# Designing a minibinder for a bacterial heme-binding protein

The target is a heme-binding protein from Pseudomonadota, and the sequence used may be just one domain of it.

Target sequence: MFVTTVQDVIARARDLATEQGFSVCISVVDASGLQAGFLRMDDALPGAIEIAIKKARTAALFRTDSIEIGAGAQPGGPIYSLEFTNGGMISFGGGVVLRDTQGKVIGALGISGATVEADQVIAVGAARP

Starting binder, 63 residues: SSEAVVADARETLAQMRAAGNVIGAERMRRFLRWAHEQFGESDSAEAVRKSRRMLRLVKILYQ

Folding the sequences together gives this model.
Amino acid sequence: MFVTTVQDVIARARDLATEQGFSVCISVVDASGLQAGFLRMDDALPGAIEIAIKKARTAALFRTDSIEIGAGAQPGGPIYSLEFTNGGMISFGGGVVLRDTQGKVIGALGISGATVEADQVIAVGAARP
Amino acid sequence: SSEAVVADARETLAQMRAAGNVIGAERMRRFLRWAHEQFGESDSAEAVRKSRRMLRLVKILYQ
Repeated sequence: MFVTTVQDVIARARDLATEQGFSVCISVVDASGLQAGFLRMDDALPGAIEIAIKKARTAALFRTDSIEIGAGAQPGGPIYSLEFTNGGMISFGGGVVLRDTQGKVIGALGISGATVEADQVIAVGAARP
Repeated sequence: SSEAVVADARETLAQMRAAGNVIGAERMRRFLRWAHEQFGESDSAEAVRKSRRMLRLVKILYQ
């Protein structure tokens, strides 16, 4: 059941962020980018709320981890203007697709509030235990 | 295959130029340069998957 997946992913992300010494915002969306779960850790920067939400939505809408999108969205890159679409998209690490056992994208996870690199590590660890 | 990705991109570039889609053509040209770098850096299977996803994004955004 997807709701169980949402609960498990959020719990893993919180545990990983705690182990790494970070307070983050954690967002999970379904395969259509609709909000399915959210947790703000107590000290997470308020600005990380919308960033986490957008990281998850970006990964879901494009079926592509936000770090991979970022590789093409740099100045001079083939998809440079992607961030301006869909009311604002995120082109850096911390948004990862969630897949079922057959590899189908069923949703996405977004993490924000640490460094970009740490956000990505937490997201991958939570999404792909 | 990497050849299939490059061929698709070159055909799309030609279509964009014929249609007067200057911005799309520039983005597709950037894709070809970016994809060349991917095929030279890592195992072709992963590079091909990433390049196919990126090509799809270029088409969605600019075609």

The site on the target combines helical residues F62, E68, A71, G72 and L82 with loop residues R63, T64 and G76 through S81. All structures here are modelled, and every verdict on binding comes from a prediction about the interface, not from a measurement.

Each trial makes one or more replacements in the parent sequence, the best binder so far, and is compared with it.

## Helix 3 and the rest of the bundle

Problem 1. What does R53P/V58E, both in helix 3, do to the starting binder?

Solution. Predicted binding is reduced, and the parent sequence stays. R53 forms a salt bridge with target E68 and V58 rests on target P78, but the variant cannot be placed reliably. Proline may disrupt the helix, and glutamate puts a charge at a nonpolar contact; either could be responsible.

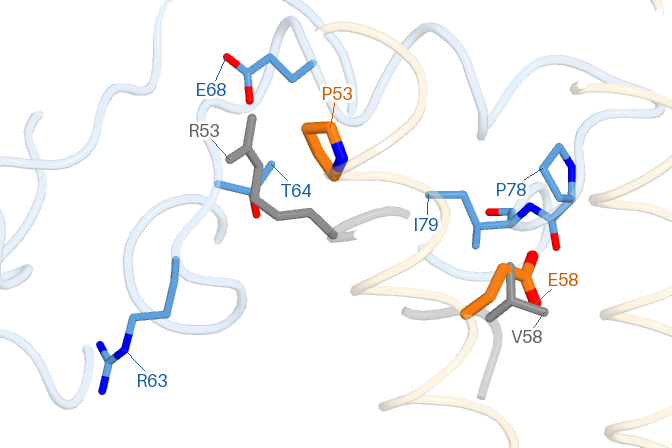
R53P/V58E near target T64, E68, P78 and I79, with old side chains gray, new ones orange and target residues blue. Throughout, dashed lines are the polar contacts of just the one model drawn; the text goes by what most predictions agree on, which may be fewer bonds.

Problem 2. How does F31Y/Y62F, in helices 2 and 3, compare?

Solution. It comes out ahead in the prediction and becomes the parent sequence. Either ring at binder position 31 only grazes target P78. Binder Y62 lies against target I79 and hydrogen bonds to S81, whereas phenylalanine loses those bonds and just brushes P78, I79 and Y80.

Elsewhere, binder R27 gains a hydrogen bond to the backbone of target Y80, while W34 settles against target A71 and R53 against target T64. A small shift in fit may outweigh the lost bonds, but neither replacement can be credited alone.

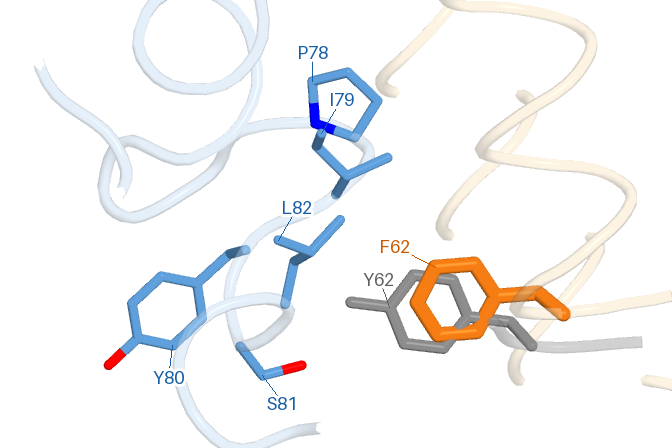
Y62F beside target P78, I79, Y80 and S81.

Problem 3. What follows from L57Y in helix 3?

Solution. Predicted affinity is far lower, so leucine stays. L57 nestles against target F62 and I79, and with tyrosine the model finds no dependable arrangement. A rigid aromatic ring is probably too bulky for this hydrophobic spot.

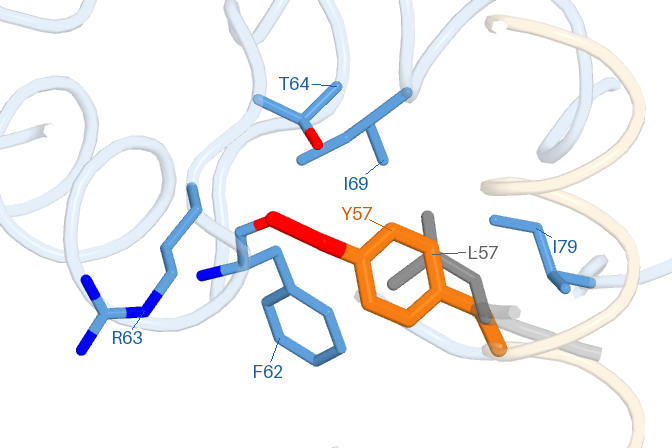
L57Y among target F62, R63, T64 and I79.

Problem 4. Does E3A, in helix 1, make a difference?

Solution. Predicted binding is essentially unchanged, and the replacement is not kept. Neither side chain makes lasting contact with the target.

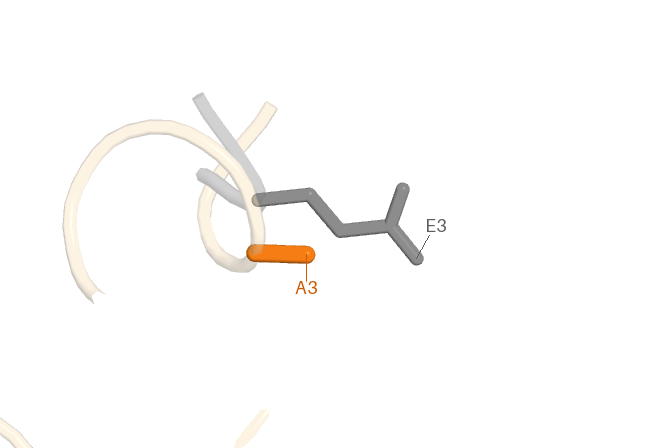
E3A, with no target residue close enough to draw.

Problem 5. What is the effect of R53N in helix 3?

Solution. The variant outperforms in silico by a wide margin and becomes the parent sequence. R53 lies against target T64 and E68 and pairs with the latter's charge, but it also sits near the like charge of target R99. N53 instead hydrogen bonds to T64.

Its neighbours in the binder join in: R49 takes over the salt bridge to E68, and R56 hydrogen bonds to T64 and the backbone of target F62. The compact, neutral amide seems to relieve repulsion and leave room for this polar network.

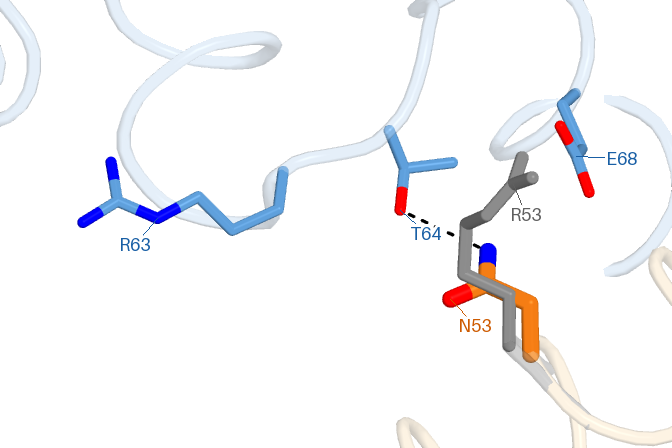
R53N beside target R63, T64 and E68.

## The P78 loop and the T64 patch

Problem 6. How does the binder fare with Y31K/F62I?

Solution. It is a much poorer predicted binder and is dropped. Binder Y31 lightly touches target P78, and binder F62 skims P78 through S81; without these rings, no trustworthy complex emerges. Such faint contacts do not explain so large a loss, though the rings may support the binder's own packing.

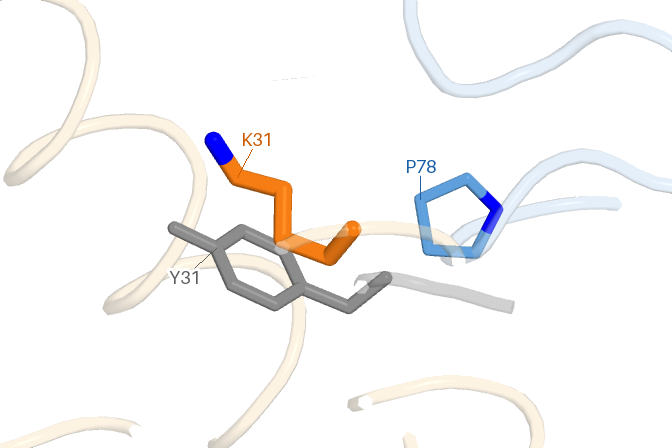
Y31K near target P78.

Problem 7. What happens with R30K/R56Y, in helices 2 and 3?

Solution. The pair comes out behind in the prediction and is not kept. R30 lies along target G76, G77 and P78 and hydrogen bonds to the G77 backbone, while lysine merely grazes that stretch. Y56 loses arginine's bonds to target F62 and T64, and binder E46 now approaches the like charge of target E68.

Glycine-rich loops expose their backbone, which suits arginine's flat, hydrogen-donating end. That may matter here, although the two replacements cannot be separated.

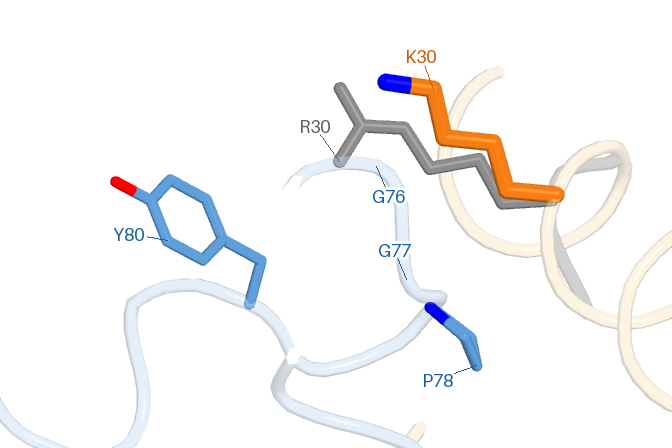
R30K along target G76, G77 and P78.

Problem 8. What does N53L, in helix 3, bring?

Solution. Predicted binding is sharply reduced, so asparagine remains. Leucine sits against target T64 and E68 but cannot form asparagine's hydrogen bond to T64. Binder R56 also loses its bonds to target F62 and T64. Since the two side chains are similar in size, polarity appears to matter at this position.

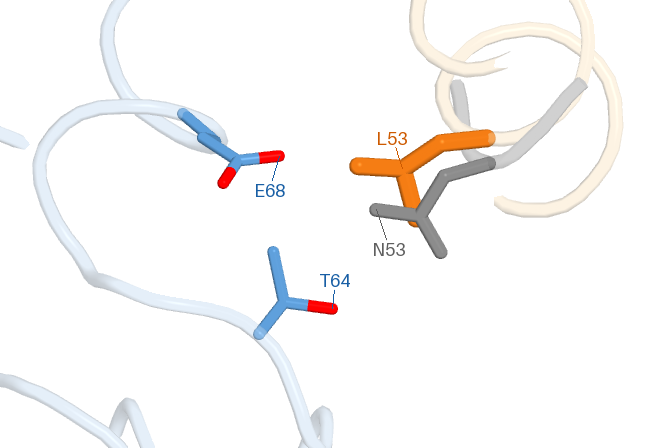
N53L beside target T64 and E68.

Problem 9. Where does K50R/R56K, both in helix 3, stand?

Solution. It underperforms in silico, and the parent sequence is retained. Binder position 50 has only glancing contact with target E68 either way. K56 keeps the positive charge but loses the bonds to target F62 and T64. This is the likelier cause, though it is not isolated, and it suggests that charge alone cannot stand in for arginine's shape.

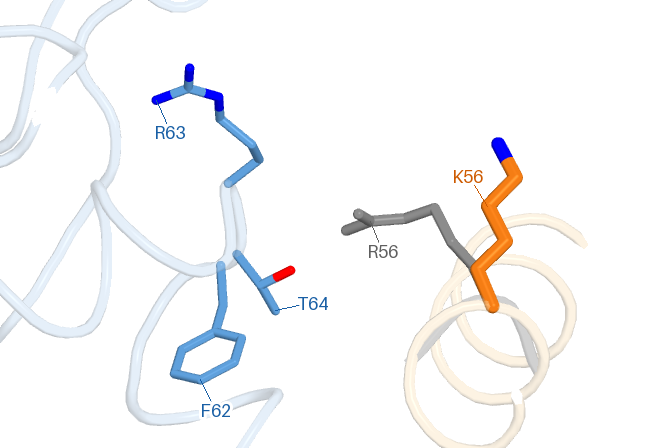
R56K near target F62, R63 and T64.

Problem 10. What is the result of M54I/R56T in helix 3?

Solution. Predicted affinity is much lower, and neither replacement is kept. M54 spans target G72, P78 and I79, while isoleucine reaches only I79. T56 has no stable target contact, and binder N53 loses its bond to target T64.

Binder Y31 and K50 press closer to target P78 and E68, respectively, without making up the loss. Both new side chains are shorter and branch near the backbone, so lost reach is a plausible cause at either position.

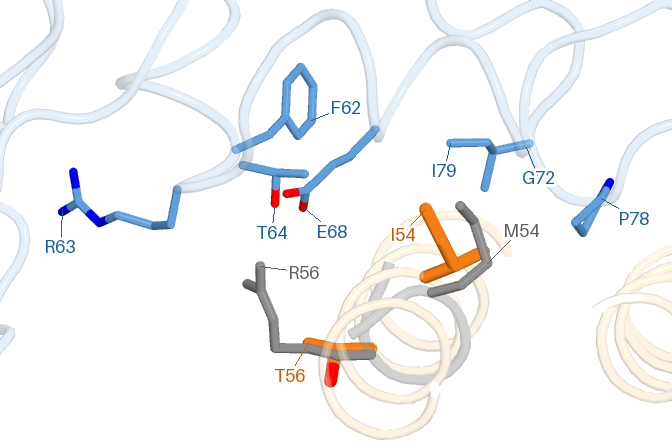
M54I/R56T facing target F62, T64, G72, P78 and I79.

Problem 11. How does R30L/N53Y, in helices 2 and 3, perform?

Solution. It falls far behind in the prediction and is discarded. L30 loses arginine's bond to target G77 and hardly meets the loop. Y53 gives up the hydrogen bond to target T64, leaning on that residue and bonding to the backbone of target F62 instead.

Binder R56 loses its bonds to both, perhaps crowded out by the ring. Binder V58 leaves target P78, and binder E46 nears the like charge of target E68. A new bond from binder R27 to the P78 backbone does not compensate, and the loss cannot be assigned to one replacement.

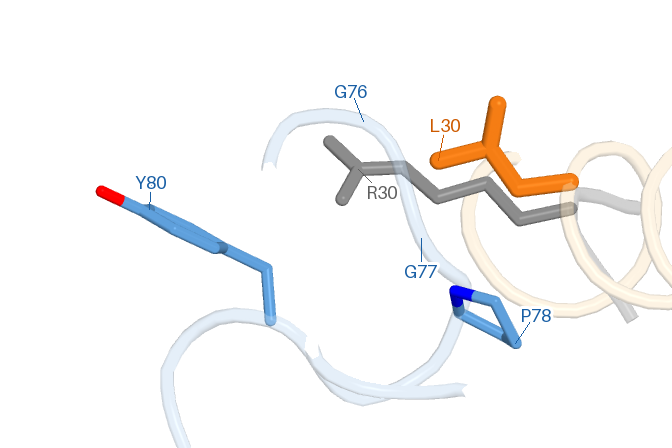
R30L along target G76, G77 and P78.

## The periphery and the contact face

Problem 12. What does the charge reversal R17E do in helix 1?

Solution. The prediction is about level, so the parent sequence stands. Neither residue engages the target in any consistent way.

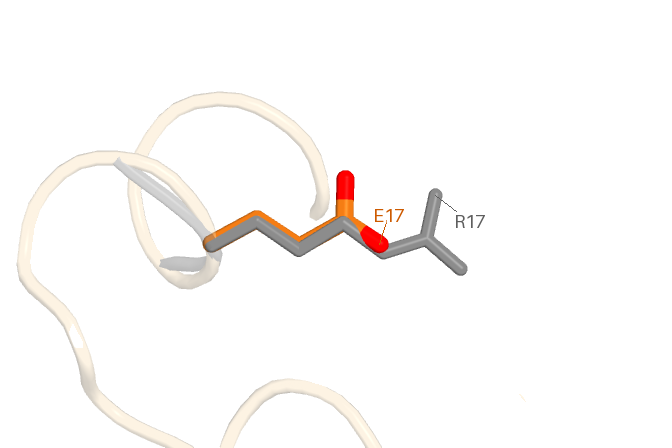
R17E, with no target residue near enough to show.

Problem 13. What comes of I23E/K59R, in helices 2 and 3?

Solution. Predicted binding is improved, and this becomes the parent sequence. Neither position holds a steady target contact before or after, so the contacts do not explain the gain. An effect on the binder's helices or overall charge is possible, but the share of each replacement is unknown.

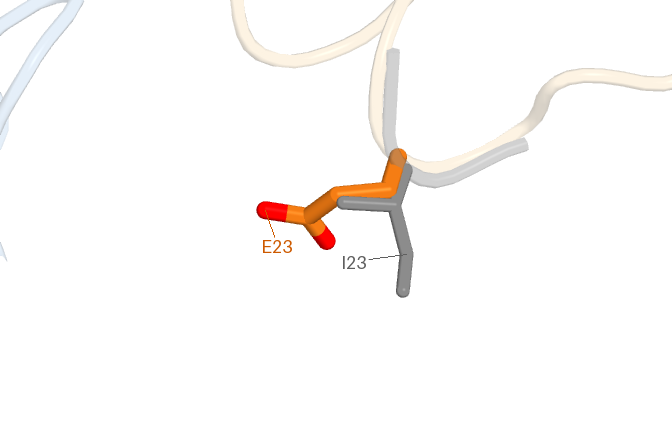
I23E, with no target residue within drawing distance.

Problem 14. How does R30N/L57W, in helices 2 and 3, compare?

Solution. The variant underperforms badly in silico and is set aside. In the parent sequence, R30 holds the target's G76 to P78 stretch and L57 meets target F62 and I79; the variant has no reliable placement. Tryptophan may be too large, as tyrosine seemed to be, and asparagine may be too short to reach the loop.

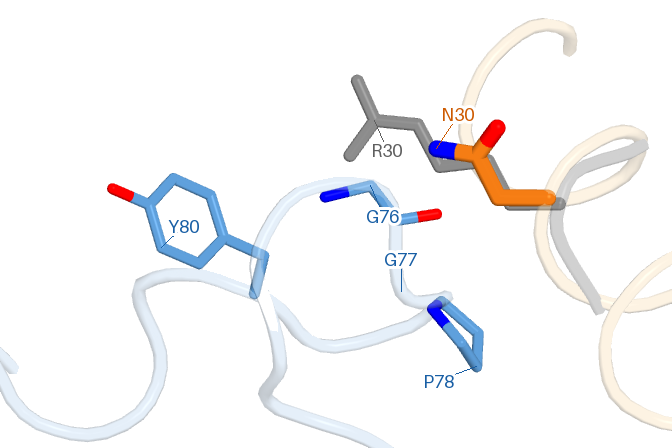
R30N near target G76, G77 and P78.

Problem 15. What does R17E do now that the parent sequence carries I23E/K59R?

Solution. Predicted affinity stays about the same, and R17 is retained. This helix 1 position again has no persistent contact with the target.

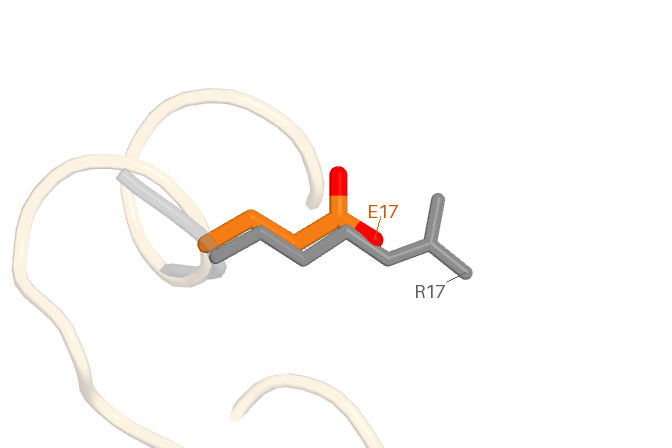
R17E, with no target residue close enough to appear.

Problem 16. What is the effect of N53S in helix 3?

Solution. Serine makes a poorer predicted binder and is not adopted. In this parent sequence, N53 hydrogen bonds to both target T64 and E68, while S53 scarcely reaches either. Being small and polar is apparently not enough without asparagine's length.

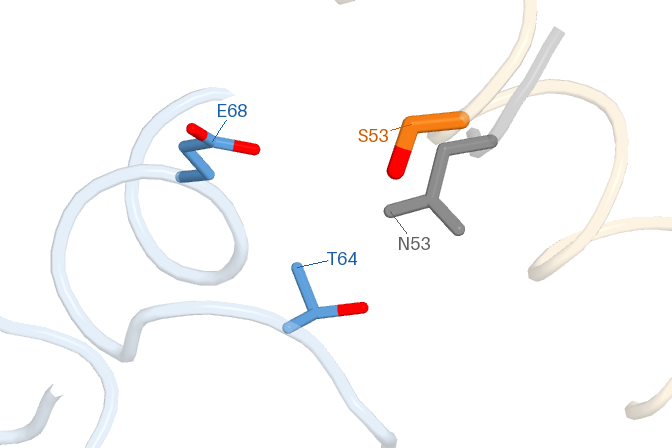
N53S beside target T64 and E68.

## The whole interface

The best design comes from trial 13 and carries I23E/F31Y/R53N/K59R/Y62F. It comes out far ahead of the starting binder in the prediction, with a confidently modelled interface.

Final sequence: SSEAVVADARETLAQMRAAGNVEGAERMRRYLRWAHEQFGESDSAEAVRKSRNMLRLVRILFQ

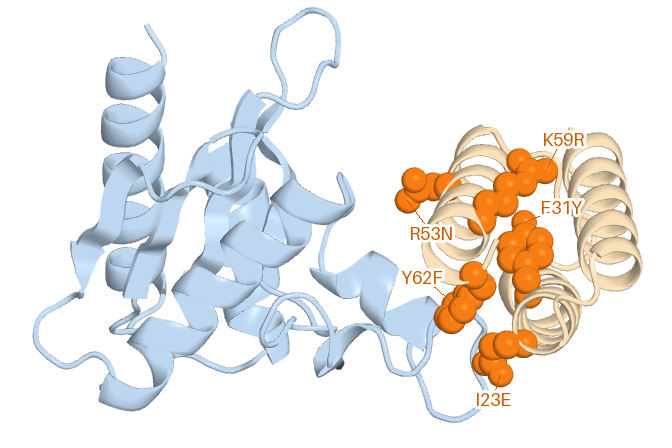
The final complex, with the target pale blue, the binder pale orange and the side chains that differ from the start as orange spheres.

The predictions favor a hydrophobic centre, with binder M54, L57, V58 and L61 covering target F62, G72, P78 and I79. Position 57 appears to need a moderate aliphatic side chain, and position 54 may benefit from methionine's reach.

Beside it, they favor a polar network, with binder N53 bonding to target T64 and E68, R56 to T64 and the F62 backbone, and R49 pairing with E68. The evidence is clearest at position 53, where asparagine outperforms arginine, leucine and serine in silico. From helix 2, binder R27, R30 and W34 hydrogen bond to the backbone of target Y80, G77 and A71, respectively, though R27 and W34 were never varied.

The predictions discourage large rings at binder position 57 and a long, greasy or very short side chain at 53. With less certainty, because these changes came in pairs, they disfavor replacing R30 or R56, putting proline at 53 or a charge at 58, and removing the binder's rings at 31 and 62. The replacements tried in helix 1 make little predicted difference.